# Fitting a helical minibinder to an archaeal thioredoxin domain

The target, a thioredoxin domain-containing protein from Archaea, posed a problem of mixed chemistry. Its site placed aromatic rings beside acidic side chains, small hydroxyl groups and exposed loop backbone. A partner for such a surface has to cover nonpolar atoms while compensating the polar groups that it separates from water.

Target sequence: MLQIGEAAPEFDTETYFPEKKEIKKIKLSDYRGKWVILTFYPGDFTFVCATDIEALMGSYDKFLKEGAQVFGISEDSVFSHKAWCDTSPRVSKSKIPLIDDYTKEIAKNYGFLDSKGYQAQRGLVIIDPEGKIQYEAMFNDGLGKDVRHIYGAFMGLKVLHDTPEGEGHMCAIPADWTPGESPLDINVVRDIGKL

Starting binder, 83 residues: HESRDLDEMIRRLFEEAERQRREILESGNPEEDEGDDSRRIERLFNLAAALEEMHKKGEDDEFIRRALEDFAERHGLREILRH

Predicted starting complex, target first:
Amino acid sequence: MLQIGEAAPEFDTETYFPEKKEIKKIKLSDYRGKWVILTFYPGDFTFVCATDIEALMGSYDKFLKEGAQVFGISEDSVFSHKAWCDTSPRVSKSKIPLIDDYTKEIAKNYGFLDSKGYQAQRGLVIIDPEGKIQYEAMFNDGLGKDVRHIYGAFMGLKVLHDTPEGEGHMCAIPADWTPGESPLDINVVRDIGKL
Amino acid sequence: HESRDLDEMIRRLFEEAERQRREILESGNPEEDEGDDSRRIERLFNLAAALEEMHKKGEDDEFIRRALEDFAERHGLREILRH
């Protein structure tokens, strides 16, 4: 598992962009200044993976508006990705770009490659604008992602990132926080005994 | 005949998916797999169906070939590519 706050492993690979039906080579470092959310999935043409993409697509424009680019990643080639996007009822309207990890190096470097070395386990990584890992999770293969949780986690991390630390204050995101609510702004001297 | 070659490759993909399904049933212990075999077989059928649909529409034969080639290499199925 990767360490939170460490640099996310670099990659430079082909990606299928379904909105314009283009194949382009991208680097993670091209996205400095933006948040990056990587959603690892076991493979194209499976039911649970299609429901993840469909659910994420429903919030994709919200992520973009808030400065986050979302990518799906599997060990399938860009040609498989395009075929899936073109033919699957659940995936065909998605704008989410799909990264080609055919060499398996991304899944390996991020710690999501399965024990047989065949495919990515189901996972999620949130990378901040400086390229540092701020969130990672790995899921049972049959468990679809909760997009509401993912969006809430991203927005909370954005608040933490965008709020200056120091000057006697600590910013934190409390449990069950909903985007739009205030974070905790703790002044230890003022608030002692009130927490 | 490029179009006919693609039809045959797609047909072989369907046949391979059925062969793998039969092998799992005949092994007598489907419960011991991590579910990966079922997902792999589902993927084979769904990919074959998708490529067949695209080919039937007469679209993008070079793309269909590349998808078949990449899939076959990834899954050790080079026999479906034989002419």
């Amino acid at each position: 598992m990767l360490q939170i706050g460490e640099a996310a492993p670099e990659f430079d690979t082909e990606t299928y962009f379904p909105e314009k039906k283009e194949i382009k080579k991208i680097k993670l470092s091209d996205y400095r200044g933006k948040w990056v959310i990587l959603t690892f999935y076991p493979g194209d043409f499976t039911f649970v993976c299609a429901t993840d993409i469909e659910a994420l697509m429903g919030s994709y424009d919200k992520f973009l508006k808030e400065g986050a680019q979302v990518f799906g990643i599997s060990e399938d080639s860009v040609f498989s990705h395009k075929a899936w996007c073109d033919t699957s009822p659940r995936v065909s309207k998605s704008k989410i770009p799909l990264i080609d990890d055919y060499t398996k190096e991304i899944a390996k470097n991020y710690g999501f490659l399965d024990s047989k070395g065949y495919q990515a386990q189901r996972g999620l990584v949130i990378i901040d604008p400086e390229g540092k890992i701020q969130y990672e999770a790995m899921f049972n293969d049959g468990l679809g992602k909760d997009v509401r949780h993912i969006y809430g986690a991203f927005m909370g991390l954005k608040v933490l990132h965008d709020t200056p630390e120091g000057e006697g204050h600590m910013c934190a995101i409390p449990a069950d926080w909903t985007p739009g609510e205030s974070p905790l702004d703790i002044n230890v001297v003022r608030d002692i005994g009130k927490l | 005949h490029e179009s006919r070659d693609l039809d045959e490759m797609i047909r072989r993909l369907f046949e391979e998916a059925e062969r793998q399904r039969r092998e799992i049933l005949e092994s007598g212990n489907p419960e011991e797999d991590e579910g990966d075999d079922s997902r792999r077989i589902e993927r084979l059928f769904n990919l074959a169906a998708a490529l067949e649909e695209m080919h039937k529409k007469g679209e993008d034969d070079e793309f269909i070939r590349r998808a078949l080639e990449d899939f076959a290499e990834r899954h050790g199925l080079r026999e479906i590519l034989r002419h």

All structures and outcomes here were computed, and none was checked by experiment. Each design was made from the baseline, the best design up to that point, and compared with it. Mutations always refer to the binder.

## Design 1: R43Q and M54L

Together, R43Q and M54L were predicted to be advantageous, and both entered the baseline. On binder helix 2, glutamine kept arginine's hydrogen bond to the backbone of target D44 and its contact with T46, but lost the bond to Q119. Leucine covered target A83 and T87, as methionine had. Less flexible side chains may have done similar work at a lower entropic cost, although neither mutation was tested alone.

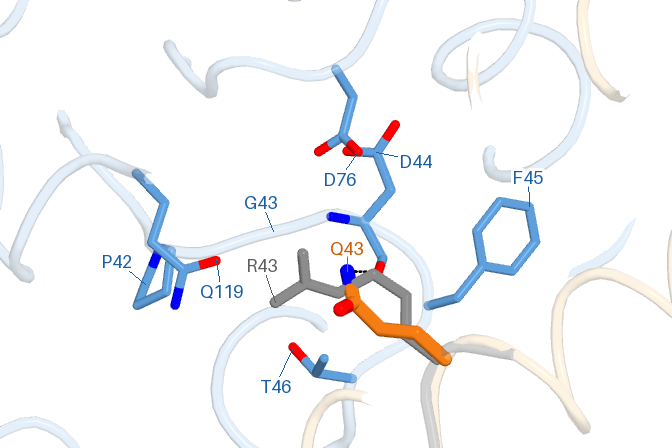
R43Q near target D44, T46 and Q119, with the old side chain gray, the new one orange and target residues blue. Throughout, dashed lines are the polar contacts of just the one model drawn; only those that persist from model to model count as bonds in the text.

## Design 2: A50T

A50T was predicted to be damaging. Alanine on helix 2 had rested against target F45 and T87, whereas the threonine variant could not be placed reliably on the target. The space probably could not accommodate a branched side chain, and alanine stayed.

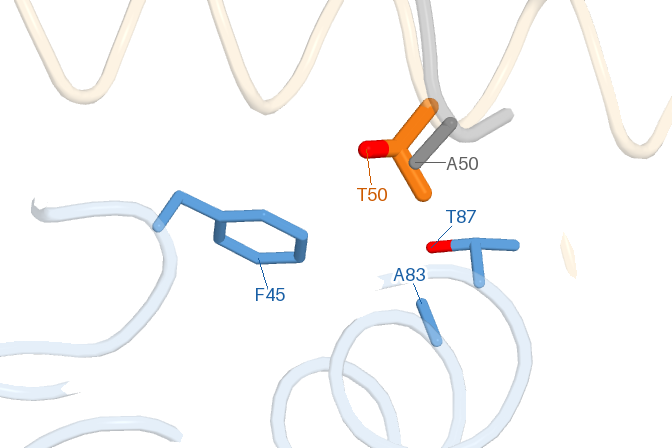
A50T among target F45, A83 and T87.

## Design 3: A50I, D70E and R74E

The combination of A50I, D70E and R74E was predicted to be severely damaging, and no dependable complex emerged. On helix 3, binder D70 had hydrogen-bonded to target S77, while binder R74 had formed a salt bridge with target D76. Crowding at position 50, extra length at 70 or charge repulsion at 74 could each have contributed.

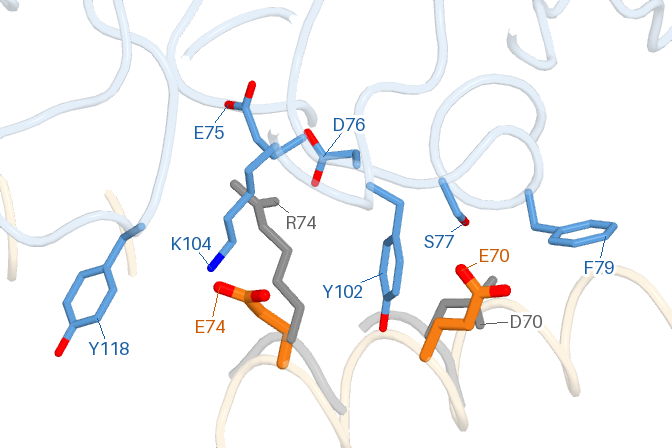
R74E and D70E, laid onto the earlier design's pose, near target E75, D76, S77 and Y102.

## Design 4: R74L

The prediction for R74L was advantageous, and leucine was carried forward. Arginine's salt bridge to target D76 and hydrogen bond to the P42 backbone disappeared; leucine kept the contact with target E75 and also lay against Y102. Covering the tyrosine may have been worth more than polar bonds that required partly dehydrating a charge.

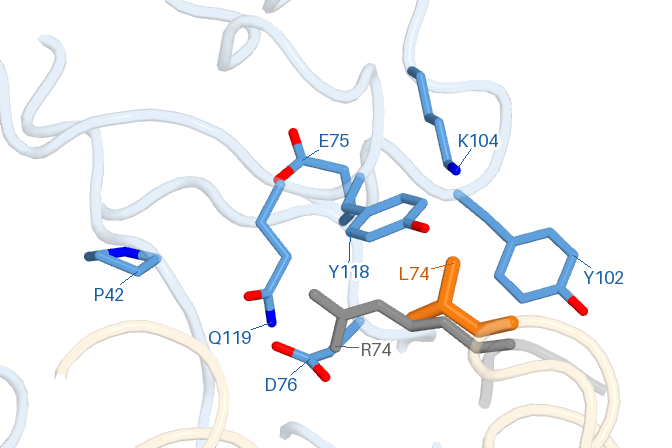
R74L beside target P42, E75, D76 and Y102.

## Design 5: R39V, E42R and A50V

Introducing R39V, E42R and A50V was predicted to be strongly damaging. In the baseline, binder R39 had paired with target D141, and binder E42 had hydrogen-bonded to the backbone of target F47. The variant had no credible docked arrangement. Branching at position 50 was again a suspect, but its effect could not be separated from the other helix 2 changes.

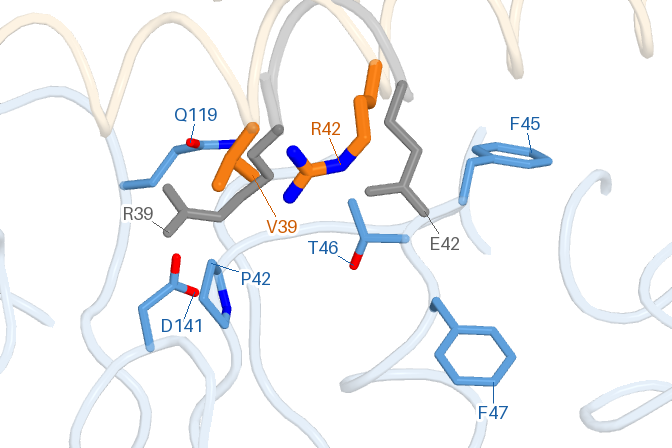
R39V and E42R near target P42, T46, F47 and D141.

## Design 6: K57R

K57R, on helix 2, was predicted to be advantageous and joined the baseline. Lysine had made no lasting contact, but arginine hydrogen-bonded to the backbone of target D86. Its longer reach and broad guanidinium group probably made that carbonyl accessible. The gain came despite the loss of a salt bridge between binder D36 and target K116.

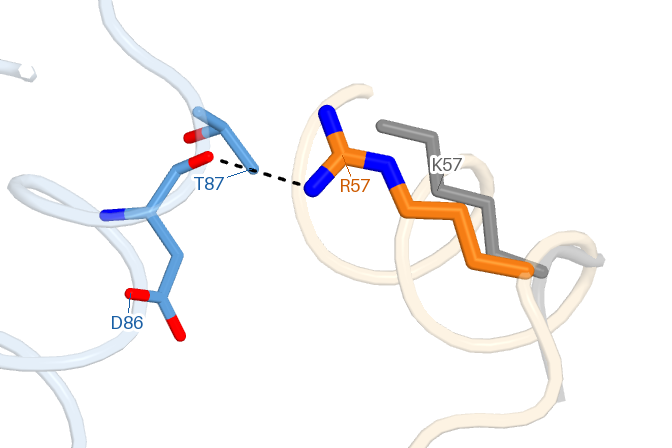
K57R beside target D86 and T87.

## Design 7: D5S

D5S was predicted to be tolerated, with no real change, and was not retained. Neither residue at this helix 1 position engaged the target. Elsewhere, binder D36 regained its salt bridge to target K116, while binder Q43 lost a hydrogen bond to target Q119 that had reappeared in the baseline.

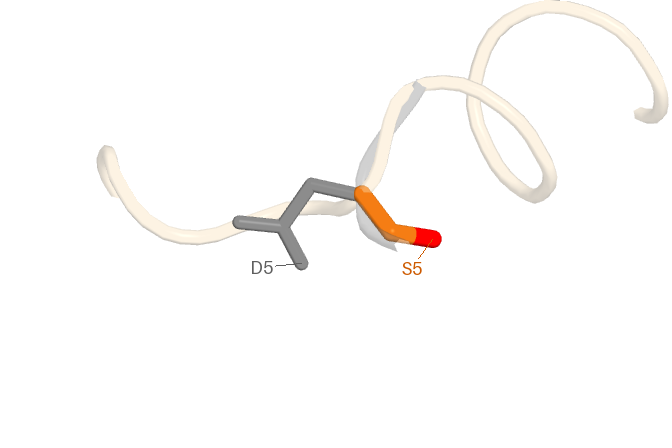
D5S, with no target residue close enough to draw.

## Design 8: L47R, L54G and L74A

A severely damaging effect was predicted for L47R, L54G and L74A together, with no trustworthy placement of the binder. Binder L47 had covered target F45, binder L54 had met target A83 and T87, and binder L74 had touched target E75 and Y102. The mutations presumably stripped away nonpolar packing, and glycine may also have weakened helix 2.

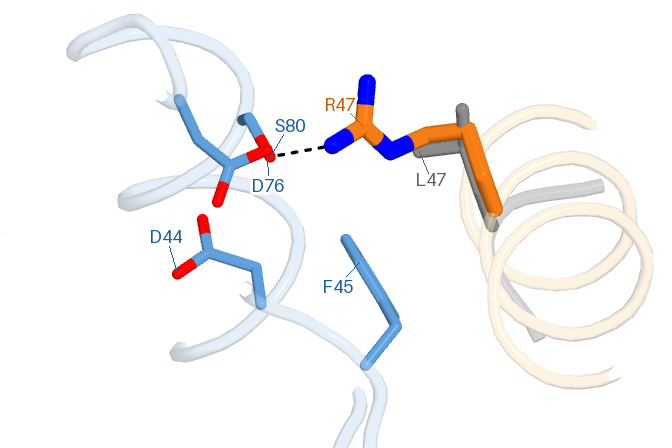
L47R near target D44, F45, D76 and S80.

## Design 9: F63M

On helix 3, F63M was predicted to be damaging. Phenylalanine had spanned target F79, K82 and A83, but methionine reached only K82. A flexible, narrow side chain apparently could not replace the broad face of the ring.

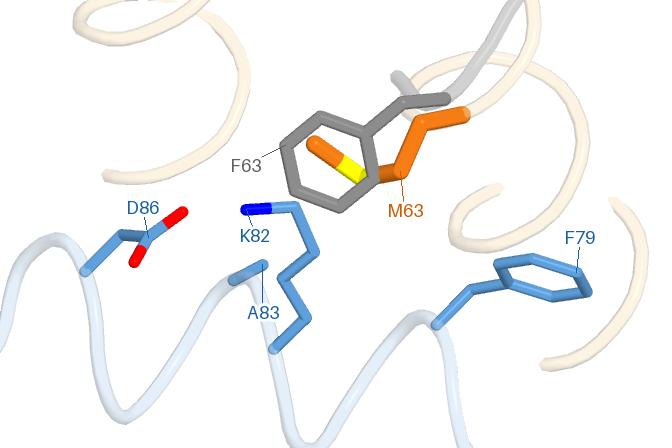
F63M facing target F79, K82 and A83.

## Design 10: D33P and F63M

Pairing D33P with F63M was also predicted to be damaging. Binder position 33, in a loop, had no persistent target contact before or after. Methionine again lost target F79 and A83, which was probably enough to explain the result.

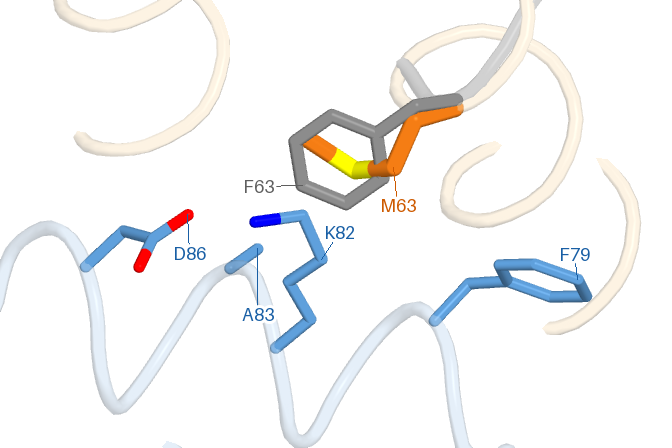
F63M in the double mutant, near target F79, K82 and A83.

## Design 11: F63I

For F63I, the predicted effect was damaging. Isoleucine, like methionine, kept target K82 but lost F79 and A83. The agreement suggested that this position needed the size and shape of the ring as well as hydrophobicity, and phenylalanine remained.

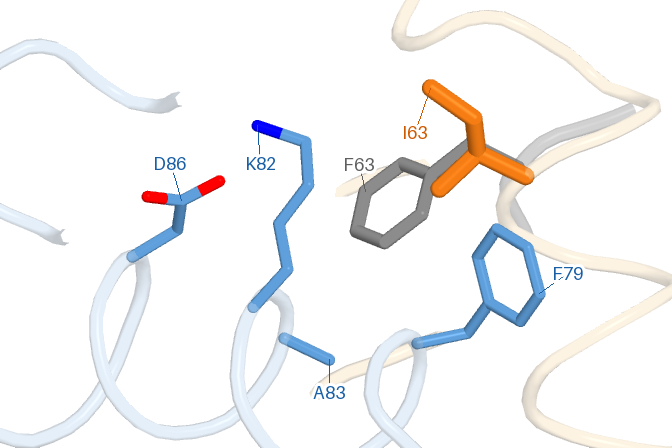
F63I facing target F79, K82 and A83.

## Design 12: E31D

E31D was predicted to be tolerated but neutral, so the baseline stood. The mutation shortened a binder loop side chain while preserving its charge, and neither version made sustained contact with the target.

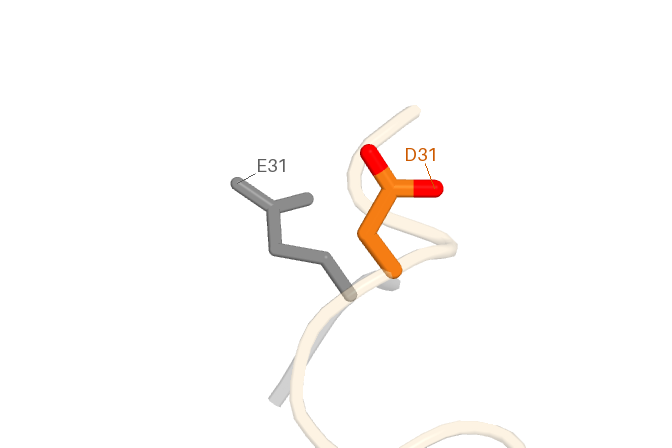
E31D, with no target residue near enough to show.

## Design 13: R57Y

R57Y was predicted to be damaging. The hydrogen bond to the backbone of target D86 vanished, and tyrosine found no stable substitute. Since lysine had also lacked this bond, it was the likely source of arginine's advantage.

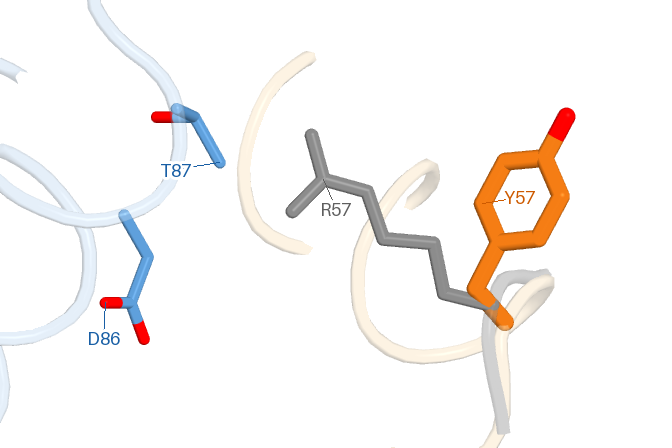
R57Y beside target D86 and T87.

## Design 14: A50L, R66E and D70E

Combined, A50L, R66E and D70E were predicted to be highly damaging, leaving the bound geometry uncertain. Binder R66 had lain against target F79, and binder D70 had engaged target S77 and Y102. Leucine may have overfilled the space by target F45 and T87, although either glutamate could also have disturbed the fit.

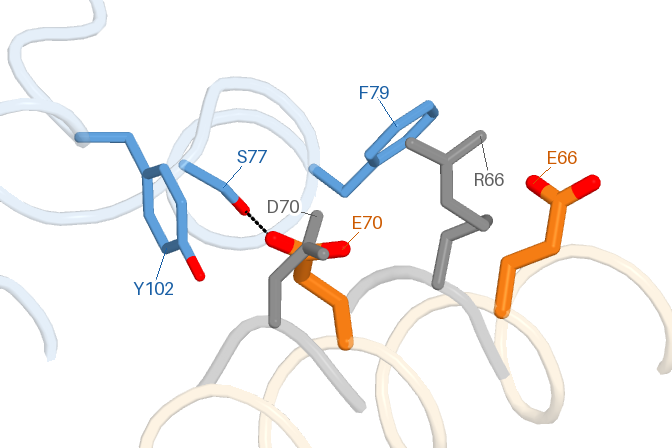
D70E and R66E near target S77, F79 and Y102.

## Design 15: E42R

On its own, E42R was predicted to be damaging. Glutamate had touched target T46 and accepted a hydrogen bond from the F47 backbone. Arginine, whose side chain donates hydrogen bonds, maintained neither interaction.

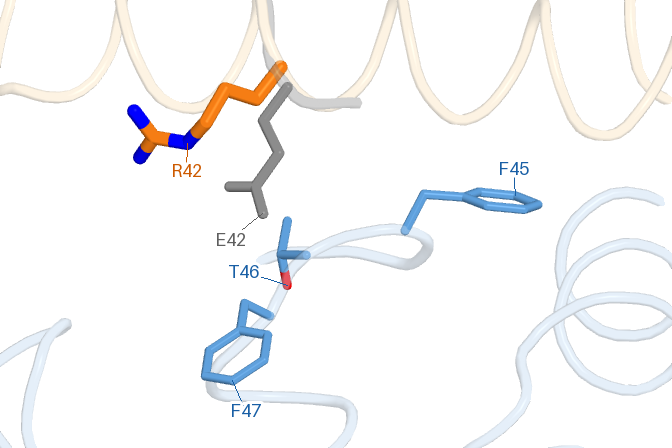
E42R beside target F45, T46 and F47.

## Design 16: E42H

E42H was predicted to be tolerated, about level with the baseline, and was not adopted. Histidine also lost target T46 and F47, so those losses alone did not explain arginine's penalty; its length or positive charge may have mattered. Meanwhile, binder Q43 gained contact with target F45 and lost its bond to Q119.

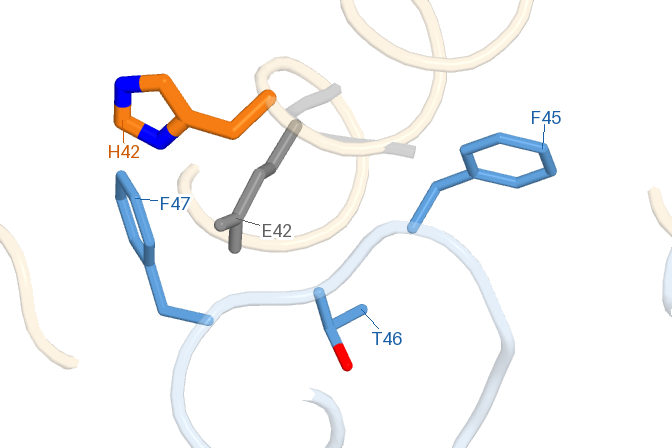
E42H beside target F45, T46 and F47.

## Design 17: Q43V and A50N

The prediction for Q43V with A50N was severely damaging, and the binder had no reliable position. Valine could not supply glutamine's hydrogen bonds to target Q119 and the D44 backbone, while asparagine brought polar bulk to the position facing target F45. Either change, or both, could have been responsible.

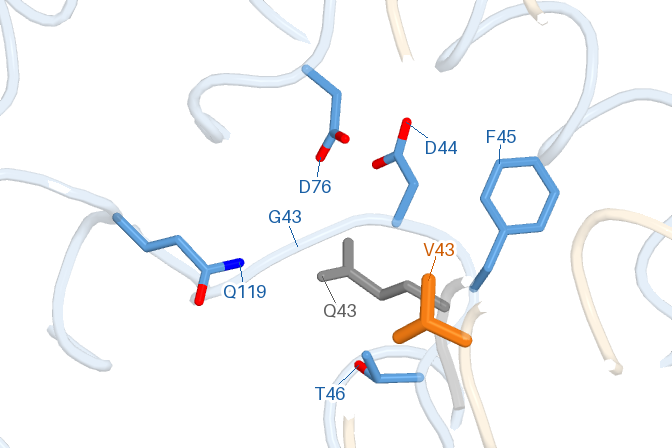
Q43V near target D44, T46 and Q119.

## Design 18: R21E, R39M and D61L

R21E, R39M and D61L were jointly predicted to be advantageous, and all were kept. Methionine gave up arginine's salt bridge to target D141 but lay against P42, T46 and D141. Binder Q43 lost its bond to target Q119. Binder positions 21 and 61, on helices 1 and 3, had no regular target contact before or after. Nonpolar coverage by methionine was a plausible benefit, but indirect effects of the other mutations could not be excluded.

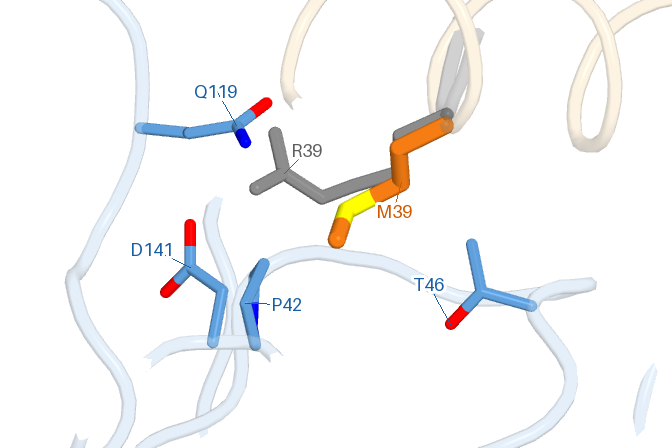
R39M among target P42, T46, Q119 and D141.

## What the predictions favored

Design 18 was the best overall, with a confidently modelled interface and a large predicted advantage over the start. It carried R21E, R39M, R43Q, M54L, K57R, D61L and R74L.

Final sequence: HESRDLDEMIRRLFEEAERQEREILESGNPEEDEGDDSMRIEQLFNLAAALEELHKRGEDLEFIRRALEDFAELHGLREILRH

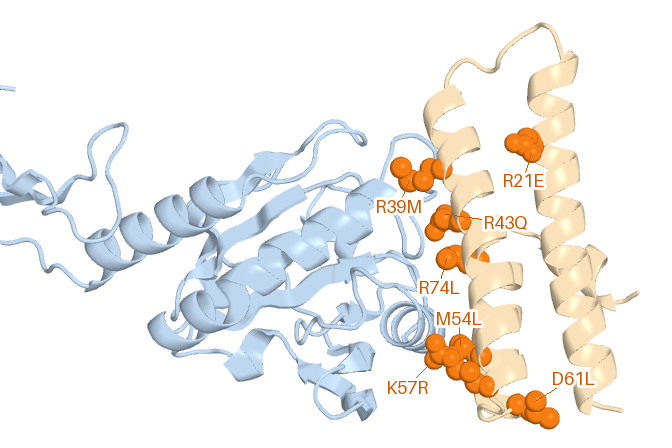
The final complex, with the target pale blue, the binder pale orange and side chains that differ from the start as orange spheres.

The predictions favored closely fitted nonpolar side chains on helices 2 and 3. Single mutations supported a small alanine at binder position 50 against target F45 and T87, phenylalanine at 63 across target F79, K82 and A83, and leucine at 74 against target E75 and Y102. Binder M39, L47 and L54 extended this surface, although they were changed only in combinations.

The favored polar contacts largely addressed the target's backbone. Arginine at binder position 57, reaching target D86, had the clearest support. Binder Q43, N46 and D70 bonded to target D44, F45 and S77, respectively, but their individual contributions were untested. Position 42 accepted glutamate or histidine, and the salt bridges to target D76 and D141 were dispensable.

The changes to avoid, according to the predictions, were enlarging binder A50, replacing the F63 ring with a nonaromatic chain, placing arginine at 42 or tyrosine at 57, and removing the interface leucines together.